Side-chain substitutions in a minibinder against a DUF3806 domain-containing protein

The target is a DUF3806 domain-containing protein, and the sequence used here may be a single domain of it. The binding site combines several helical stretches with the loops beside them, and presents both hydrophobic side chains and arginines.

Target sequence: MADNRAGEPRAEEMRARAAAFVAHVTARNRLPLDYSERSLRVVDFMVDGLRKGGADPDRARGTLVALGAYAGEVLVRRAGAVWVDCDASQRTCFGQPVAVRMPDGRVWNPLGKVRNRFETGAPEESLQLFYLRLHGRARRVAA

Starting minibinder, 79 residues: MKEDAVELFLFILEKAKKLSKKKNLTPEEIRKKLKKLAKKYRKKNSSHPSKPVDFLVDIFIDAYIKHIPFLIEFFLRKR

Backbone model:
Amino acid sequence: MADNRAGEPRAEEMRARAAAFVAHVTARNRLPLDYSERSLRVVDFMVDGLRKGGADPDRARGTLVALGAYAGEVLVRRAGAVWVDCDASQRTCFGQPVAVRMPDGRVWNPLGKVRNRFETGAPEESLQLFYLRLHGRARRVAA
Amino acid sequence: MKEDAVELFLFILEKAKKLSKKKNLTPEEIRKKLKKLAKKYRKKNSSHPSKPVDFLVDIFIDAYIKHIPFLIEFFLRKR
Repeated sequence: MADNRAGEPRAEEMRARAAAFVAHVTARNRLPLDYSERSLRVVDFMVDGLRKGGADPDRARGTLVALGAYAGEVLVRRAGAVWVDCDASQRTCFGQPVAVRMPDGRVWNPLGKVRNRFETGAPEESLQLFYLRLHGRARRVAA
Repeated sequence: MKEDAVELFLFILEKAKKLSKKKNLTPEEIRKKLKKLAKKYRKKNSSHPSKPVDFLVDIFIDAYIKHIPFLIEFFLRKR
């Protein structure tokens, strides 16, 4: 009997949700999620795979939330962000119940970023690129 | 010597994207090229002789070349 454990995401749950997803994915699928900035390209790949597979958004919701939790946790661990519960204005703006606040006070919506990439497939909706722009580590010279 | 799994994954991903754009390659030809490139990368970087390469290549072939919804089955079939 499978239970739907994807209740309303709360900020205090996000670290645990990311850890559970990492443990599941790395153990079963050997996909490398080590909380590094570059591992956000693995997230991009997973989102693209879900999209190319024609996943229904409602059926994929739990996995998309987990990918967003992982992406936000990378920012927490690498860029000093903190998880926050969204207030009413932020919920209207982001369409999500949780977000991360950067050290400079700006609020970022990793769950929404993942959903946008899933829905559009646009290369510019990259979780790695968004991390680099928020953290100020974007490359200035093309490789 | 240690293997950086993220770097190996990204190396293979970039090669798979380039190969998927070529019109005259069959999925099996692409698979062989990717496996050879992955082995060469690991040898150059003194990686351990682990076997995650075949799994990564299969995922890339399914996702980019065959358009098989492997990741959907994998993630949504939980429990």

All structures and binding effects described here are computed rather than measured, with each outcome resting on how a model scores the interface. Each mutant is made from, and compared with, the best design so far, called the baseline. Substitutions always refer to the binder.

Y64F/K78S removes the hydroxyl from a helix 3 tyrosine that rests on target Phe45, and shortens a loop lysine that only grazes target His24. The predicted effect is neutral, so the starting design remains the baseline. Phe64 still meets Phe45, while Ser78 has no stable contact. The binder shifts, bringing its Phe60 onto target Pro32 but losing the contacts of its Ala5, Pro69 and Ile72 with target Pro32, Gly53 and Leu50, respectively. The hydroxyl appears dispensable.

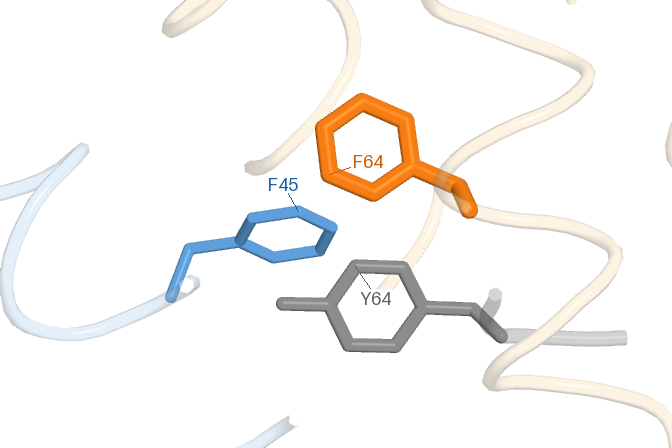
Y64F beside target Phe45, with the old binder laid onto the new pose, the old side chain in gray, the new one in orange and the target in blue. Only one of the repeated predictions is pictured each time, with dashes for its possible hydrogen bonds; the discussion ignores those that don't recur across predictions.

E7I/F74L replaces a helix 1 glutamate that lies against target Arg38 and forms a salt bridge with it, along with a helix 4 phenylalanine that has no lasting target contact. Predicted affinity decreases sharply, and neither substitution is kept. The mutant cannot be placed reliably on the target. Losing the charge pair is a plausible cause, though the change at position 74 may contribute.

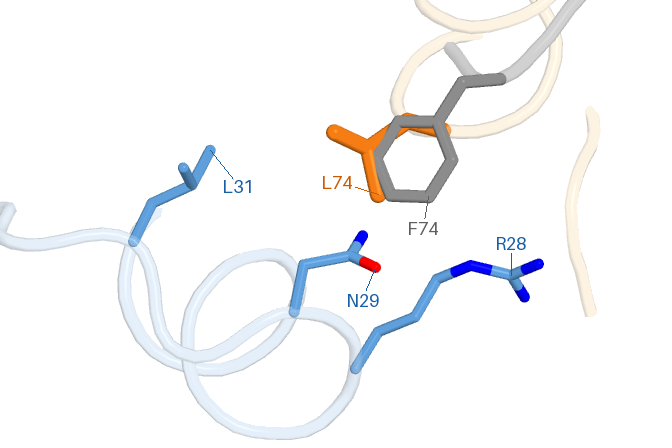
F74L with target Arg28, Asn29 and Leu31.

A63Y/P69F puts aromatic rings in place of two compact residues: Ala63 in helix 3, which touches target Phe45, and Pro69 in helix 4, which touches target Gly53. The mutant is inferior by the score and is dropped. Its pose is too uncertain to assign contacts. One or both rings may be too bulky where the two proteins approach closely.

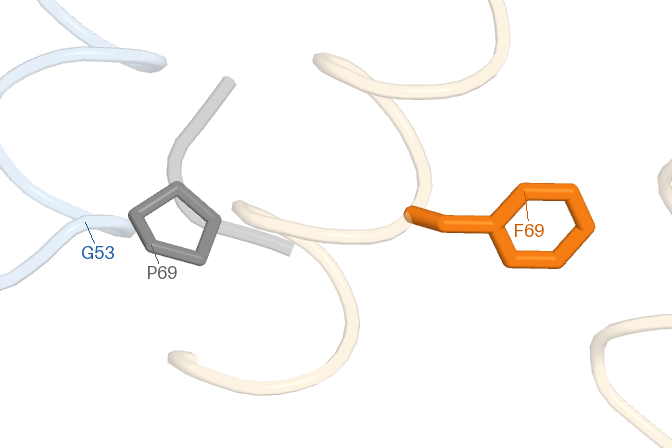
P69F near target Gly53, with the mutant laid onto the earlier pose.

I59L moves the branch point of a helix 3 side chain that sits against target Phe45. Predicted affinity is essentially unchanged, and the baseline keeps Ile59. Leu59 reaches the same ring, which suggests that either aliphatic shape can cover this part of Phe45.

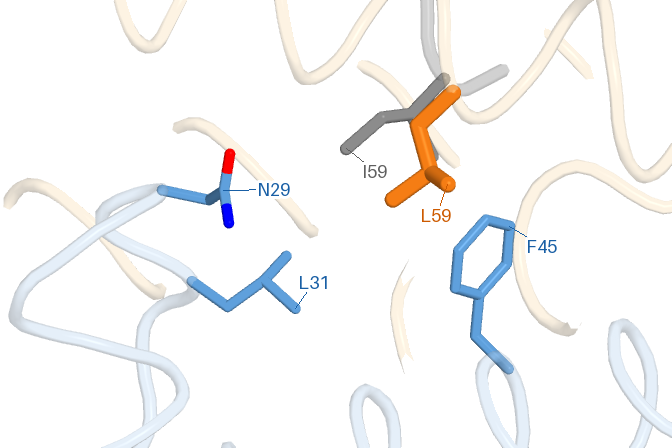
I59L with target Asn29, Leu31 and Phe45.

F75L exchanges a helix 4 aromatic ring, in contact with target Leu31 and Met46, for a smaller aliphatic group. The substitution is predicted to boost binding, and this mutant becomes the baseline. Leu75 lies against target Met46 and Leu50, and its backbone forms a hydrogen bond to target Thr63. Binder Phe74 now touches target Val25 and makes a backbone hydrogen bond to target His24. Binder Phe55 gains target Leu31, while binder Pro69 leaves Gly53. Leucine probably fits this hydrophobic patch more easily, letting helix 4 settle where its backbone can pair with the target.

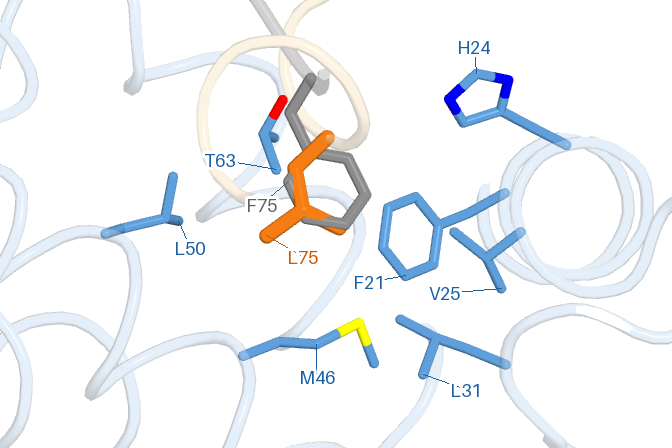
F75L among target Phe21, His24, Val25, Leu31, Met46, Leu50 and Thr63.

I72R/L75Y alters that leucine, with its contacts to Met46, Leu50 and Thr63, and its helix 4 neighbour Ile72, which covers target Leu50, Gly53 and Ala55. The predicted effect is strongly negative, and the baseline stands. No dependable pose emerges. Arginine brings a charge to a nonpolar surface, and tyrosine restores a large ring at position 75 with a hydroxyl added, so either could disturb the fit.

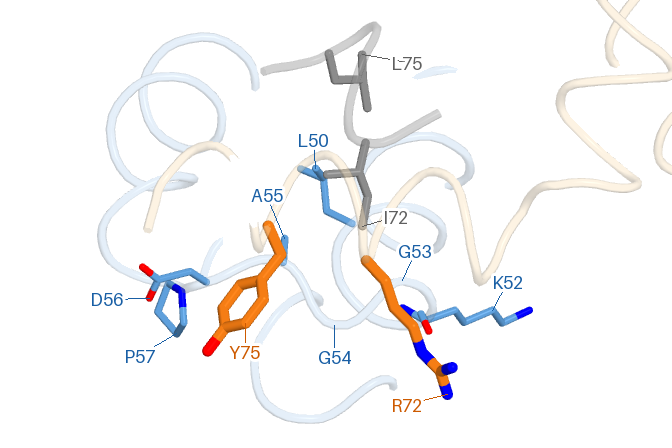
I72R/L75Y laid onto the earlier pose, near target residues including Leu50, Gly53 and Ala55.

L75I puts an isomer in place of the leucine that contacts target Met46, Leu50 and Thr63. Predicted affinity decreases, so Leu75 stays. Ile75 only brushes Met46 and Thr63. The hydrogen bond from binder Phe74 to target His24 disappears, as do the contacts of binder Ala5 with Pro32 and binder Leu71 with Phe45. Since the isomers are the same size, shape is the likely explanation: isoleucine branches next to the backbone, whereas leucine carries its bulk farther out.

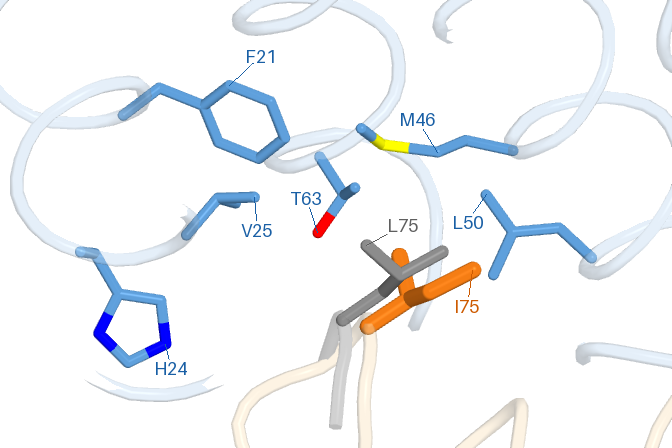
L75I with target Phe21, His24, Val25, Met46, Leu50 and Thr63.

R79Q neutralizes the side chain of the binder's C-terminal residue, which leans on target His24. The mutant is level with the baseline by the score and is not adopted. Gln79 makes no persistent contact, so the arginine's contact with His24 seems to be worth little.

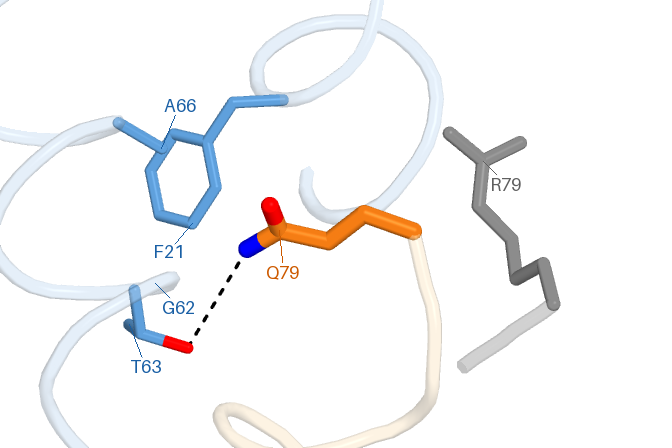
R79Q with target Phe21, Gly62, Thr63 and Ala66, the old binder laid onto the new pose.

F9M/F55K replaces two aromatic residues. Phe9 in helix 1 sits among target Leu31, Pro32, Val42 and Phe45, and Phe55 in helix 3 lies on target Arg30 and Leu31. The pair is predicted to diminish binding greatly and is discarded. The binder's position becomes uncertain. Flexible methionine may fill the hydrophobic site less well than a ring, and lysine may be repelled by Arg30, but their effects cannot be separated.

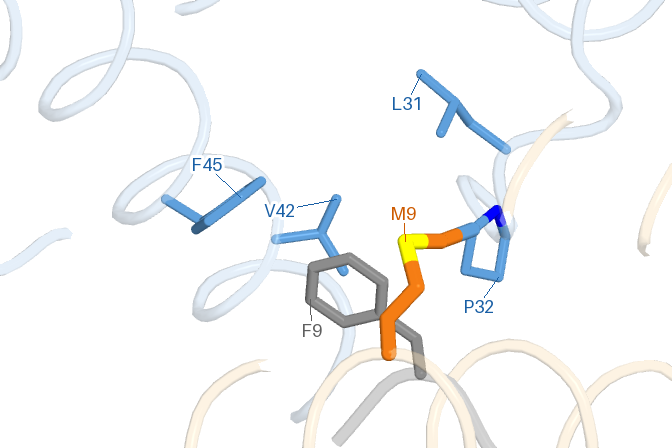
F9M with target Leu31, Pro32, Val42 and Phe45.

P52V/F55A changes a loop proline with no regular partner on the target and trims Phe55, which contacts Arg30 and Leu31, to a methyl group. The predicted effect is negative, leaving the baseline as it is. Val52 also lacks a partner, and Ala55 scarcely reaches Arg30. Binder Leu71 loses target Phe45 and Gly49, and binder Phe74 loses Arg30. The ring at position 55 may both cover the target loop and help position helix 4, although replacing a proline could also alter the binder's shape.

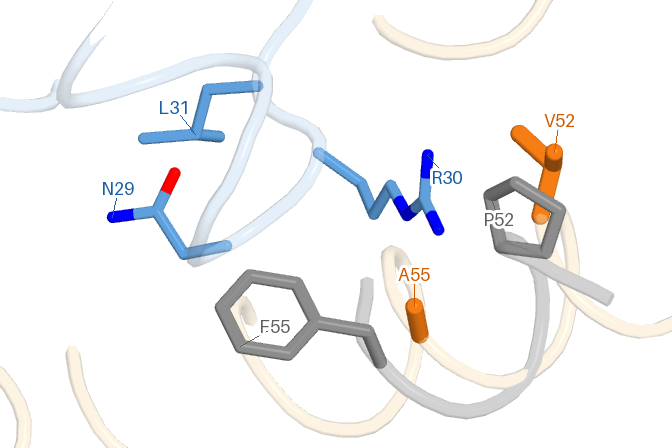
P52V/F55A beside target Asn29, Arg30 and Leu31.

L10E introduces a negative charge in helix 1, where leucine lies against target Arg38 and Arg41. Predicted affinity decreases steeply, and Leu10 is retained. There is no trustworthy pose to inspect. Glutamate might seem a natural partner for arginines, but their side chains also have nonpolar stems, which leucine probably covers. Binder Glu7 and Glu14 already supply the salt bridges, and another carboxylate between them may be costly to bury.

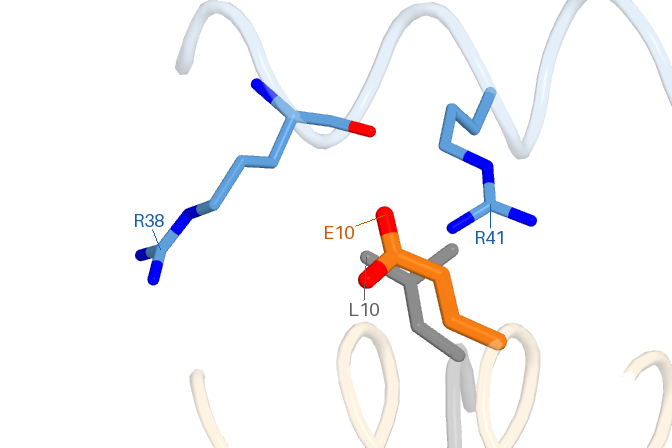
L10E with target Arg38 and Arg41, the mutant laid onto the earlier pose.

F60H/R79S puts a more polar ring at a helix 3 position touching target Phe45, and shortens the terminal arginine that meets target His24. This mutant is far inferior by the score and is set aside. Neither new residue holds a target contact. Binder Ile72 gains target Gly49 and binder Phe74 gains Asn29, but binder Ala5, Phe55 and Leu71 lose Pro32, Leu31 and Gly49, respectively. Because R79Q is neutral, weaker hydrophobic packing at position 60 is the likelier cause, though F60H is not tested alone.

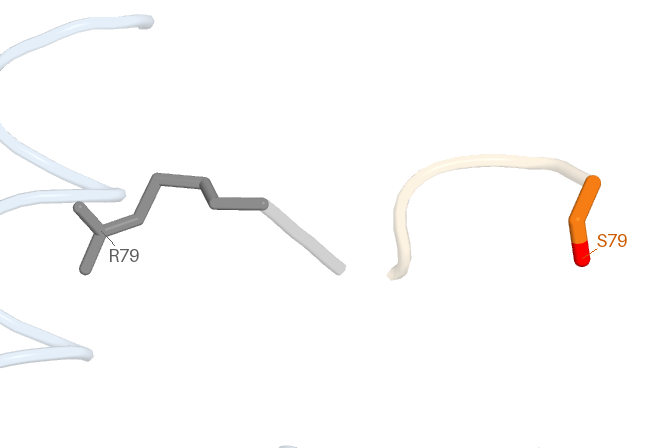
R79S with the old binder laid onto the new pose and no target residue near enough to draw.

E7V/F55M replaces the glutamate paired with target Arg38 and the ring resting on target Arg30 and Leu31. These substitutions are predicted to diminish binding and are not carried forward. Val7 touches Arg38 but cannot form a salt bridge, and Met55 makes only glancing contact with Arg30. Binder Ala5 and Phe60 lose target Pro32 and Phe45, although binder Lys17 also moves away from the like charge of target Arg41. Every mutant at position 7 or 55 fares worse, which is consistent with a preference for glutamate and phenylalanine there, but each carries a second substitution.

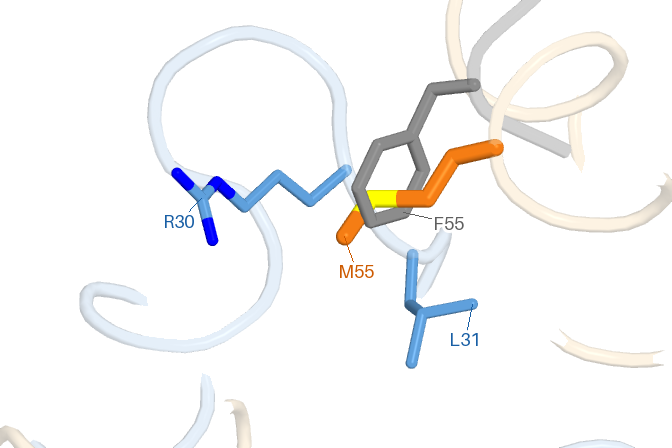
F55M with target Arg30 and Leu31.

A5R/I68F lengthens a helix 1 alanine that touches target Pro32 and puts a ring on a loop position where isoleucine has no consistent target contact. Predicted affinity increases greatly, and both substitutions join F75L in the baseline. Arg5 keeps the Pro32 contact and forms a hydrogen bond to the backbone of target Asn29. Phe68 lies across target Gly49, Lys52 and Gly53, while binder Leu71 gives up Gly49 and binder Tyr64 gives up Phe45. Glycines leave a flat, exposed stretch of helix that can suit an aromatic ring, and arginine is long enough to lie along a proline while reaching a backbone carbonyl. The pair probably secures two separate edges of the site, though the share of each is unknown.

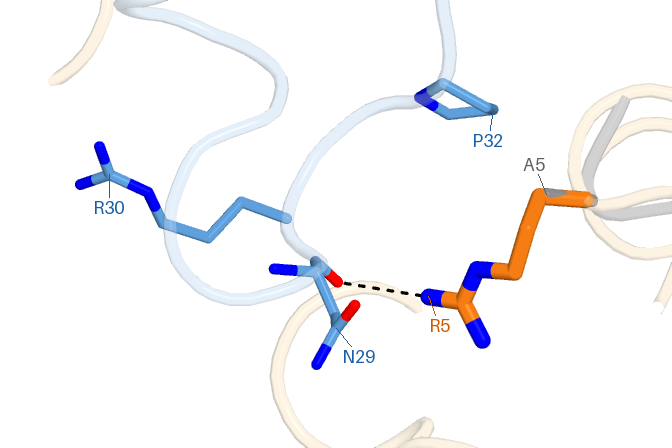
A5R with target Asn29, Arg30 and Pro32.

M1S changes the binder's N-terminal residue, which has no sustained contact with the target. The predicted effect is strongly negative, so Met1 stays. Ser1 is likewise unengaged, yet the pose shifts: binder Arg5 loses its hydrogen bond to Asn29, and binder Phe55 and Phe68 lose target Leu31 and Lys52. The contacts at position 1 do not explain this result.

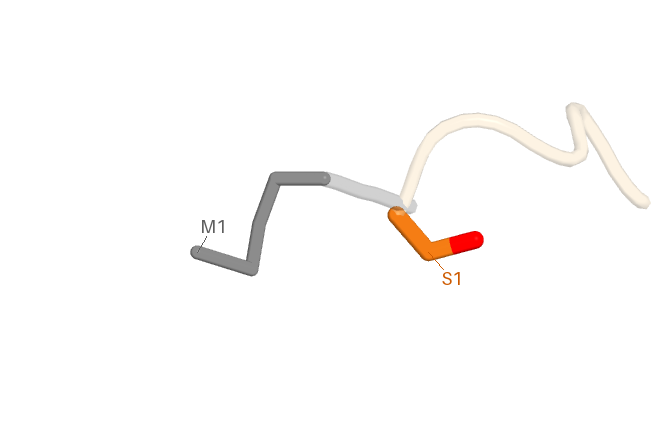
M1S, with no target residue close enough to be drawn.

P52T/I72M replaces the loop proline, which does not engage the target, and the helix 4 isoleucine on target Leu50, Gly53 and Ala55. By the score the mutant is far inferior, and the baseline is unchanged. Thr52 skims target Asn29. Met72 keeps the isoleucine's partners and adds Gly54, and binder Leu71 regains Gly49, but binder Phe68 loses Gly53. These small changes hardly account for so large a drop. Methionine's flexibility or the loss of proline's rigidity may matter, and added contacts need not mean better predicted binding.

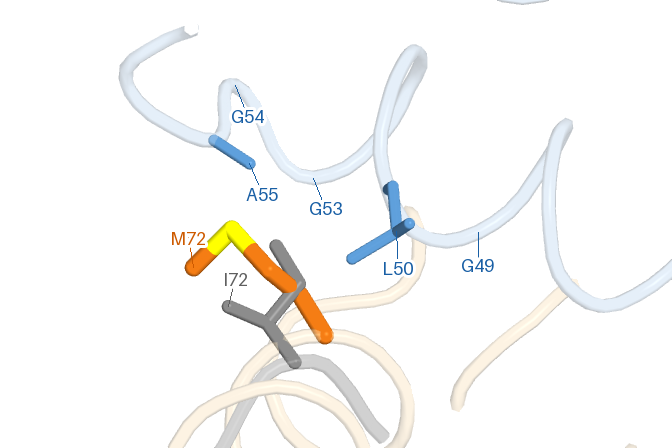
I72M with target Gly49, Leu50, Gly53, Gly54 and Ala55.

P52T/F74V combines the same loop substitution with a smaller residue in place of Phe74, whose ring contacts target Val25, Arg30 and Leu31 and whose backbone bonds to target His24. Predicted affinity decreases, and the mutant is not kept. Val74 retains the hydrogen bond but none of the ring's packing, and Thr52 again only grazes Asn29. Binder Arg5 gains a hydrogen bond to Asn29, and binder Asp4 is no longer near the like charge of target Asp34. The lost aromatic packing may outweigh these gains, although P52T, present in two inferior mutants, could also be responsible.

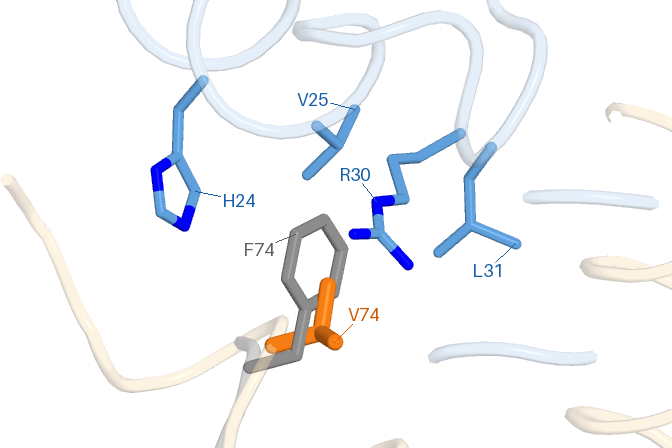
F74V with target His24, Val25, Arg30 and Leu31.

The best design overall is A5R/I68F/F75L, which is far superior to the starting design by the score and has a confidently predicted interface.

Final sequence: MKEDRVELFLFILEKAKKLSKKKNLTPEEIRKKLKKLAKKYRKKNSSHPSKPVDFLVDIFIDAYIKHFPFLIEFLLRKR

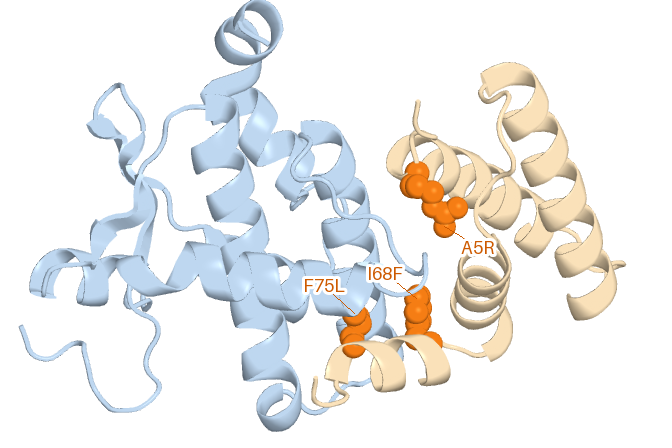
The whole final complex, with the target in pale blue, the binder in pale orange and the A5R/I68F/F75L side chains as orange spheres.

The predictions favor a binder that surrounds target Phe45 and covers the neighbouring Leu31 and Pro32 with hydrophobic side chains. Binder Phe9, Leu13, Ile59, Phe60, Ala63 and Leu71 gather around Phe45, while Phe55 and Phe74 cover target Arg30 and Leu31. Paired substitutions suggest keeping phenylalanine at positions 9, 55, 60 and 74, a small residue at 63 and isoleucine at 72. Position 59 accepts leucine or isoleucine, whereas position 75, facing target Met46 and Leu50, prefers leucine to both phenylalanine and isoleucine.

Around this core, the predictions favor leucine at position 10 against target Arg38 and Arg41, with binder Glu7 and Glu14 providing the opposite charges. They also favor the combination of Arg5 reaching the backbone of target Asn29 and Phe68 covering target Gly49 and Gly53. They argue against charged or polar residues at the hydrophobic contacts, and against bulky rings at positions 63 and 69 together. Met1, and possibly Pro52, are best left alone even though neither has a stable contact with the target.